Design review of an antibody Fv against a Bacteroidota PadR-domain protein

The binder covered a surface of helices, loops and strands on the target, a transcription regulator PadR N-terminal domain-containing protein from Bacteroidota. The heavy chain (HC) lay mainly against the helices, and the light chain (LC) against the neighbouring loops and strands.

Target sequence: MANSKLYKGSLNTIILKLLEEKGKMYGYEITQKVKELTKGELNITEGALYPALHKLEAEGLLDVEVAKVDNRLRKYYKLTEQGEKETVNRLAELEDFIRSMQNLVNPDWSIN

Starting Fv: VH: QVQLVQSGAEVKKPGASVKVSCKASGYPLFVGYLHWVRQAPGQGLEWMGRIYVLNEKTKYAPRLQDRVTMTRDTSTSTVYMELSSLRSEDTAVYYCARPRGGSFAYWGQGTTVTVSS VL: DVVMTQSPLSLPVTLGQPASISCKSSQSLSRDPGYFDLNWFQQRPGQSPRRLIYWGSERSSGVPDRFSGSGSGTDFTLKISRVEAEDVGVYYCMQSQQYPYTFGQGTRLEIK

Here is the predicted structure of the unmutated complex.
Amino acid sequence: MANSKLYKGSLNTIILKLLEEKGKMYGYEITQKVKELTKGELNITEGALYPALHKLEAEGLLDVEVAKVDNRLRKYYKLTEQGEKETVNRLAELEDFIRSMQNLVNPDWSIN
Amino acid sequence: QVQLVQSGAEVKKPGASVKVSCKASGYPLFVGYLHWVRQAPGQGLEWMGRIYVLNEKTKYAPRLQDRVTMTRDTSTSTVYMELSSLRSEDTAVYYCARPRGGSFAYWGQGTTVTVSS
Amino acid sequence: DVVMTQSPLSLPVTLGQPASISCKSSQSLSRDPGYFDLNWFQQRPGQSPRRLIYWGSERSSGVPDRFSGSGSGTDFTLKISRVEAEDVGVYYCMQSQQYPYTFGQGTRLEIK
Repeated sequence: MANSKLYKGSLNTIILKLLEEKGKMYGYEITQKVKELTKGELNITEGALYPALHKLEAEGLLDVEVAKVDNRLRKYYKLTEQGEKETVNRLAELEDFIRSMQNLVNPDWSIN
Repeated sequence: QVQLVQSGAEVKKPGASVKVSCKASGYPLFVGYLHWVRQAPGQGLEWMGRIYVLNEKTKYAPRLQDRVTMTRDTSTSTVYMELSSLRSEDTAVYYCARPRGGSFAYWGQGTTVTVSS
Repeated sequence: DVVMTQSPLSLPVTLGQPASISCKSSQSLSRDPGYFDLNWFQQRPGQSPRRLIYWGSERSSGVPDRFSGSGSGTDFTLKISRVEAEDVGVYYCMQSQQYPYTFGQGTRLEIK
């Protein structure tokens, strides 16, 4: 997939951001929201998503709630308190990265 | 600890515009949503719209969409809400609010806008 | 637009007694079974609104457990098990299922 390497290093941050905004989500909902927000340019597979969710849970950043929906058990993911704090830190790093890239590709010199 | 600090009170005449600011601290606003909600004196709450700060993509309440504009300054973590063609019924307290967990977990202190002839 | 209707609009309560506020939506707010895009806010005199409840029943951090939300579909209730003097203010429900977000008219809680 074009540009997938560019986003792959940020998958954990993307997951944390969505959960911070939405509160709790199940895995398919996460994939659909990312696809929607990037207009289809980033397509997270289940093969990439669930290992990332498992890693974040093991690091104490996510909790899992199990609920019954349409006679099926469904896992919802939500941030822990530690996860909320880590999300703030990672979003700050993302913000700094975006500012640096903006300065690199559109320096002020040319348009004053 | 997330804080949303708004600009000070404004007095305007009918037909003018007002621009209210909301500055975030303790949270990287740039990669998030900010909403605006207003409250006329003695009245309930009215959602005005929201902006996704990173790309300035907006959604406005249909009642206001012809008069409201939301913008941001990424260098100062500040969002602006501008309401044009002011009328006396626009007299209200204007709040910025940030969603967490699906709805407004954080609110600014409010900005009183008075429109009088 | 989703219409949100609160009752009562005025609620005088004796200190230490329970209080109950109803909110009805013009359409179902079900996000998933057991999770609803229904929120409750408290606005004390002269202050900004403060979120009490989200997803129909989830208590926000720092909110005392005497506040509880319940209900499903189109019918929701905020309960205060034992009213304290600091609970004076106006209570709003809000739907966050679709834009424009809409609020109930407010319920003014007073100590009699």

Numbering is sequential along each chain rather than by an antibody scheme. Binder residues carry HC or LC, and unprefixed residues belong to the target. All structures and outcomes were computed, and none was confirmed by experiment. Each variant was made from, and compared with, the best design so far, called the baseline.

1. Carrying HC Phe30→Thr, the binder was predicted to bind far worse than the baseline. In CDR-H1, the phenylalanine had rested against Glu95 and Ile98, with a backbone hydrogen bond to Glu95. The variant could not be placed reliably, so its contacts were unknown. A small, polar threonine probably could not replace the ring's nonpolar contact with this helix.

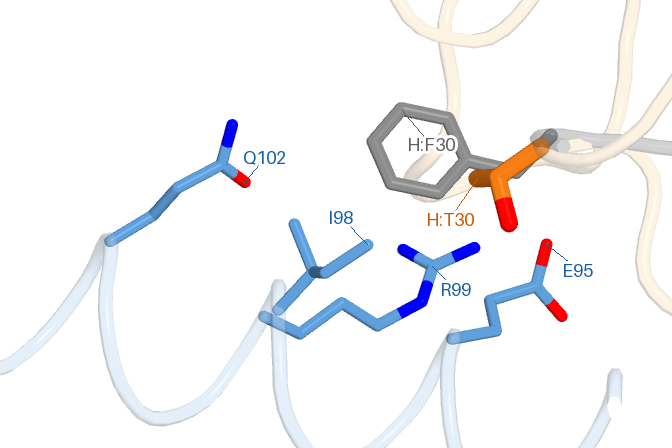
HC Phe30→Thr is overlaid on the earlier pose near Glu95, Ile98 and Arg99, with the old side chain gray, the new one orange and target residues blue. Here and below, any dashes link polar atoms that lie close in one sampled model; the text goes by what most predictions agree on, which may be fewer bonds.

2. Relative to the baseline, HC Leu29→Phe + LC Asp32→Tyr lowered predicted affinity. HC Leu29 had only grazed Glu95, while LC Asp32 in CDR-L1 had hydrogen-bonded to Tyr76 despite lying near the similarly charged Glu29. Removing that possible repulsion brought no net benefit, and without a dependable model of the complex, neither substitution could be singled out.

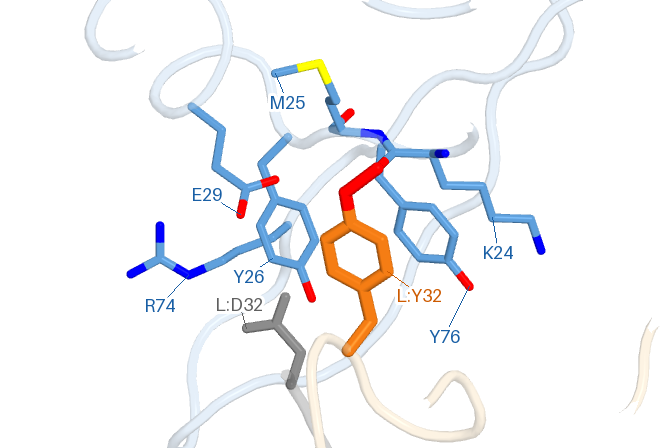
LC Asp32→Tyr is shown with Glu29, Arg74 and Tyr76.

3. Modelled binding after LC Gly34→Val was better than that of the baseline. The CDR-L1 glycine had made no consistent contact, whereas valine sat against Tyr76, suggesting that a compact hydrophobic group suited the space beside this ring. Elsewhere, LC Tyr35 gained a hydrogen bond to Glu29, and HC Phe30 lost its backbone bond to Glu95. This variant became the baseline.

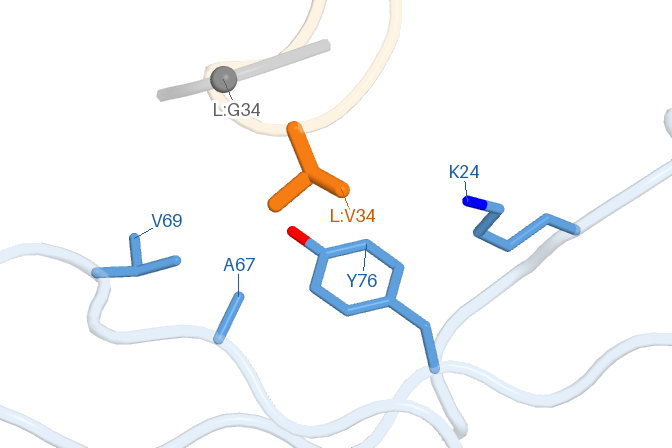
LC Gly34→Val is shown with Ala67, Val69 and Tyr76.

4. With HC Tyr33→Ser + HC Arg100→Gln + LC Arg31→Tyr, the binder was expected to bind worse than the baseline. HC Arg100 in CDR-H3 had lain against Glu20 and Glu84 and formed salt bridges with them, but neutral glutamine only skimmed this acidic patch. HC position 33 stayed marginally in touch with Glu21, LC position 31 lost a faint contact with Lys22, and HC Tyr27 lost its bond to Glu20 and contact with Val88. A looser hold on the acidic patch was a plausible cause, though not an isolated one.

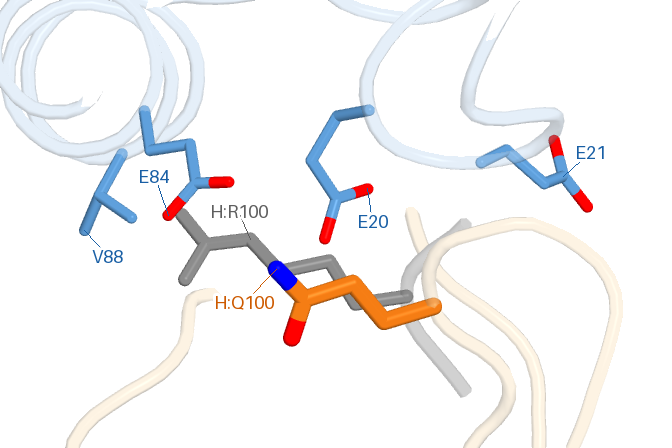
HC Arg100→Gln is shown with Glu20, Glu21 and Glu84.

5. Against the baseline, HC Phe30→Thr + HC Tyr33→Ser + LC Ser96→Asp sharply lowered computed affinity. HC Phe30 had covered Glu95, Ile98 and Arg99, while HC Tyr33 had just reached Glu21 and LC Ser96 had no stable contact. No trustworthy arrangement emerged. The loss echoed variant 1, although the other substitutions may have contributed.

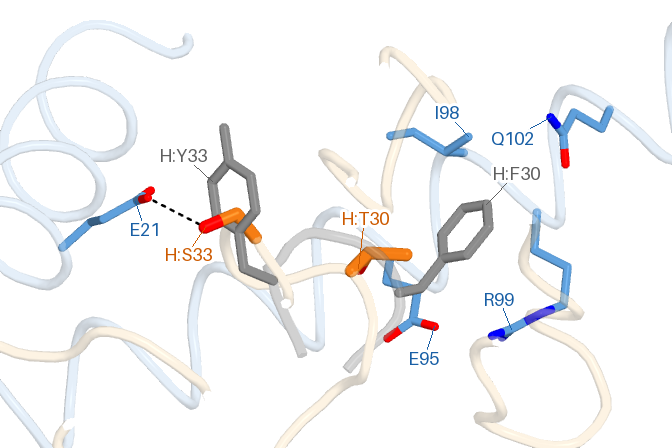
HC Phe30→Thr + HC Tyr33→Ser is shown with Glu21, Glu95 and Ile98.

6. Predicted binding after HC Pro28→Tyr + HC Arg100→His was on par with the baseline. Tyrosine kept the proline's contacts with Leu91 and Glu95, left Ala92 and hydrogen-bonded to Glu20. Histidine stayed against Glu20 and Glu84, trading salt bridges for hydrogen bonds to the side chain and backbone of Glu20. The backbones of HC Leu29 and HC Phe30 also gained bonds to Glu95. These additions may have offset the lost charge pairing, but the baseline was retained.

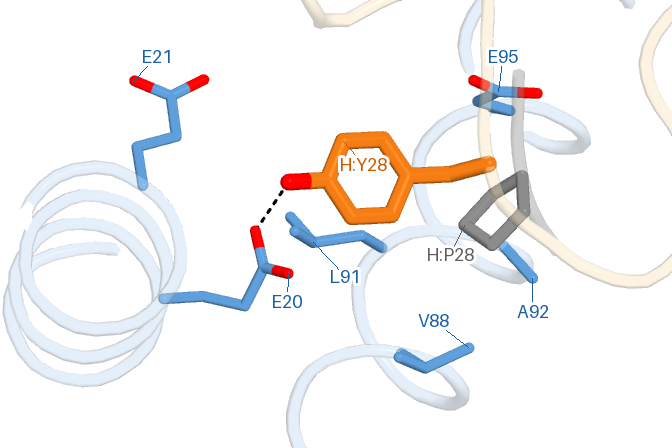
HC Pro28→Tyr is shown with Glu20, Leu91, Ala92 and Glu95.

7. Carrying HC Phe30→Thr + HC Gly101→Ala, the binder was modelled as binding worse than the baseline. The ring covering Glu95, Ile98 and Arg99 was removed again, along with a CDR-H3 glycine whose backbone had bonded to those of Glu20 and Glu21. The new placement was too uncertain to interpret, though variant 1 made threonine the likelier cause.

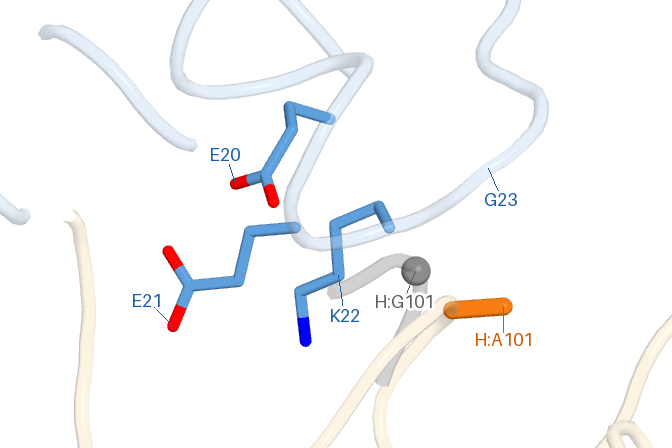
HC Gly101→Ala is shown with Glu20, Glu21 and Lys22.

8. HC Gly101→His + HC Gly102→His kept predicted affinity at about baseline. HC His101 retained the backbone bond to Glu20, lost that to Glu21 and gained a hydrogen bond to Glu84, while HC His102 retained its backbone bond to Glu21. LC Asp32 lost a salt bridge with Arg74. The loop perhaps tolerated these larger residues because it gripped mainly through its backbone. Neither substitution was kept.

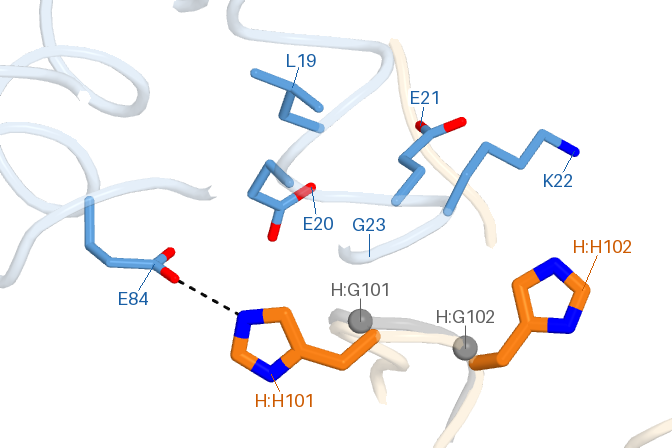
HC Gly101→His + HC Gly102→His is shown with Glu20, Glu21 and Glu84.

9. Computed binding after HC Val31→Phe + HC Gly101→Ala + LC Trp55→Tyr was better than that of the baseline. Phenylalanine preserved the valine's backbone bond to Lys17 and extended its reach from Leu91 to Leu94, Glu95 and Ile98. Alanine left the backbone bonds to Glu20 and Glu21 intact. In CDR-L2, tyrosine still bonded to the Lys22 backbone and touched Lys24, but leaned on Lys22 instead of Gly23. LC Arg31 gained a salt bridge with Glu29, and HC Pro28 no longer rested on Glu95. Fuller coverage of the hydrophobic helix face was a likely explanation, although no substitution was tested alone. All three were carried forward.

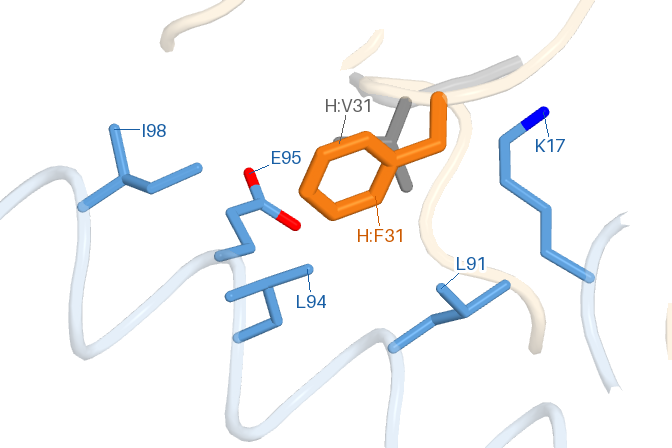
HC Val31→Phe is shown with Lys17, Leu91, Leu94 and Ile98.

10. With HC Leu29→Phe + HC Phe30→Thr + HC Arg100→Gln, the binder was predicted to bind worse than the baseline. HC position 29 gained only a glancing contact with Glu95. Threonine hydrogen-bonded to Glu95 but gave up Ile98, and glutamine lost the Glu84 salt bridge and close contact with Glu20 and Glu84. The new polar bonds apparently did not repay those losses.

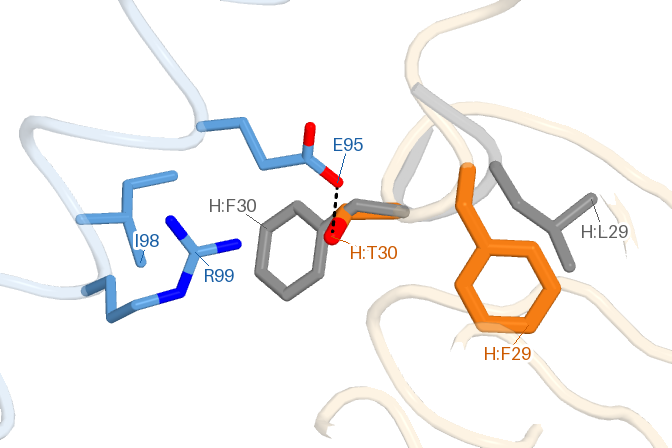
HC Leu29→Phe + HC Phe30→Thr is shown with Glu95, Ile98 and Arg99.

11. Relative to the baseline, HC Ala101→Gly + LC Pro33→Glu raised modelled affinity. The restored glycine kept the backbone bond to Glu21 but not that to Glu20. Glutamate maintained the proline's contact with Val69 and added a salt bridge with Arg74, although it approached the acidic Asp70 and LC Asp32 no longer nestled against Tyr76. The new charge pair may have outweighed those costs, but its effect was not separated from the glycine's. Both substitutions entered the baseline.

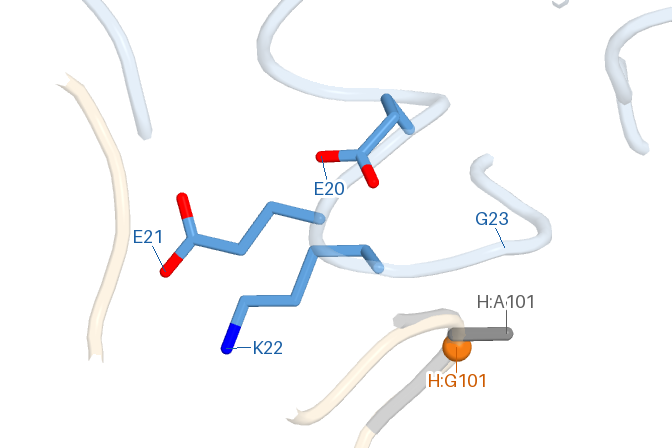
HC Ala101→Gly is shown with Glu20, Glu21 and Lys22.

12. Expected binding after HC Phe30→Tyr + HC Phe31→Gln was worse than that of the baseline. The phenylalanines had together covered Lys17, Leu91, Leu94, Glu95 and Ile98. The binder now shifted, leaving tyrosine without a lasting contact and glutamine against Val88. HC Tyr33 bonded to Lys17 and HC Tyr52 to Glu20, while HC Tyr27 lost its hold on Glu20 and Leu91. Added polarity seemed ill suited to this largely hydrophobic face.

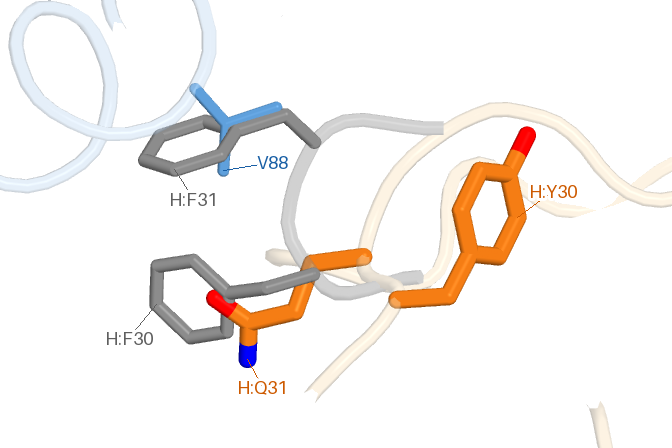
HC Phe30→Tyr + HC Phe31→Gln is shown near Val88, with the old binder overlaid on the new pose.

13. Carrying HC Phe30→Leu + HC Gly101→Leu + LC Arg31→Gly, the binder was computed to bind far worse than the baseline. Both leucines preserved the earlier contacts, and HC Leu30 added a backbone bond to Glu95. LC Gly31 lost the Glu29 salt bridge and the bond to the Lys24 backbone. Among other shifts, HC Gly102 lost its bond to Glu21 and LC Val34 its contact with Ala67, while HC Tyr27 and HC Arg100 gained bonds to Lys17 and Glu20, respectively. The losses may have mattered, but the contacts did not clearly explain so large a drop.

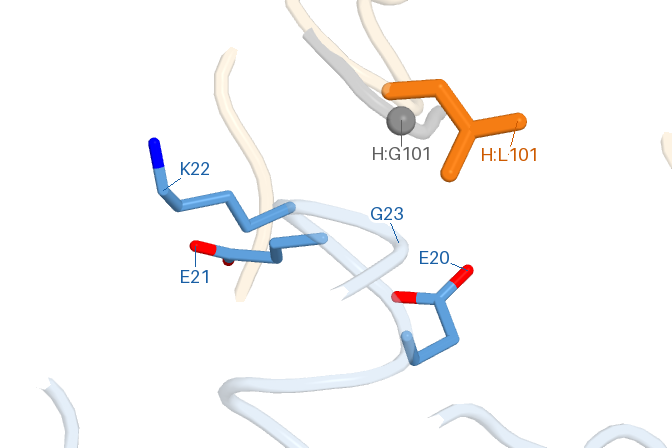
HC Gly101→Leu is shown with Glu20, Glu21 and Lys22.

14. Against the baseline, HC Tyr27→Asn + HC Tyr52→Asp + HC Gly101→Arg greatly lowered predicted affinity. HC Tyr27 had bonded to Glu20 and lain across Val88 and Leu91, HC Tyr52 had brushed Lys17, and HC Gly101 had bonded to the Glu21 backbone. Losing the HC Tyr27 ring was a plausible cost, but with no reliable placement the cause remained open.

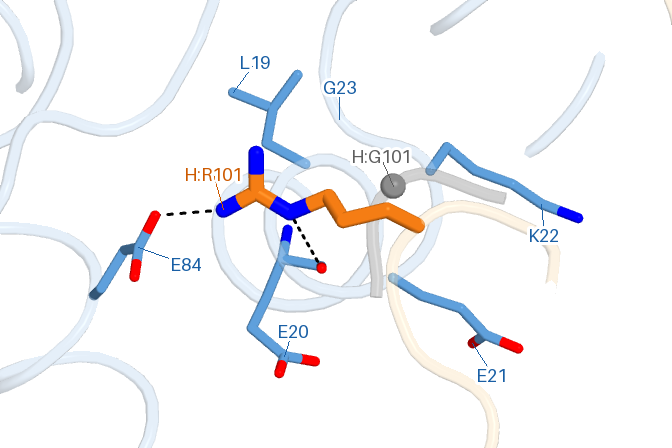
HC Gly101→Arg is shown with Glu20, Glu21 and Glu84.

Variant 11 was the best design overall, differing from the start by HC Val31→Phe + LC Pro33→Glu + LC Gly34→Val + LC Trp55→Tyr. It was predicted to bind far better than the starting Fv, with moderate confidence in the modelled interface.

Final Fv: VH: QVQLVQSGAEVKKPGASVKVSCKASGYPLFFGYLHWVRQAPGQGLEWMGRIYVLNEKTKYAPRLQDRVTMTRDTSTSTVYMELSSLRSEDTAVYYCARPRGGSFAYWGQGTTVTVSS VL: DVVMTQSPLSLPVTLGQPASISCKSSQSLSRDEVYFDLNWFQQRPGQSPRRLIYYGSERSSGVPDRFSGSGSGTDFTLKISRVEAEDVGVYYCMQSQQYPYTFGQGTRLEIK

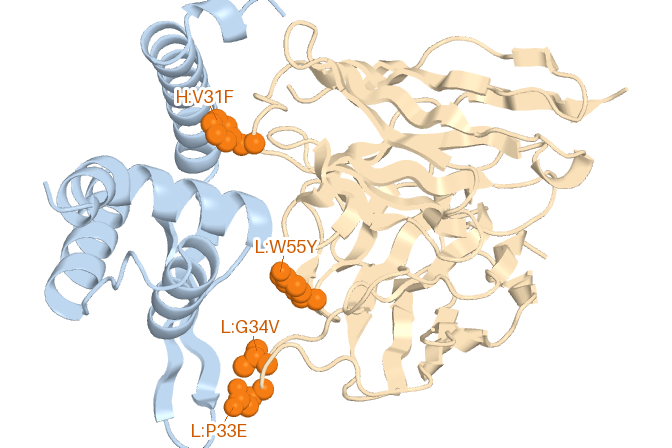
The final complex is shown with the target pale blue, the binder pale orange and side chains that differ from the start as orange spheres.

The predictions favored an aromatic CDR-H1 against the target's helices: phenylalanine at HC 30 and HC 31 over the face from Leu91 to Ile98, and tyrosine at HC 27 linking Glu20 to Val88 and Leu91. In CDR-H3, they favored a side chain at HC 100 that held Glu20 and Glu84, either arginine or, in one combination, histidine. Glycine sufficed at HC 101 and HC 102 for backbone pairing with Glu21. On the light chain, valine at LC 34 beside Tyr76 was the only improvement shown in isolation. The best design also matched charges, with LC Glu33 facing Arg74 and LC Arg31 facing Glu29, and placed LC Tyr55 against Lys22.

The predictions argued most directly against threonine at HC 30. On evidence from combined substitutions only, they also disfavored making HC 30 and HC 31 more polar together, glutamine at HC 100, leucine or arginine at HC 101, and removing HC Tyr27 or LC Arg31.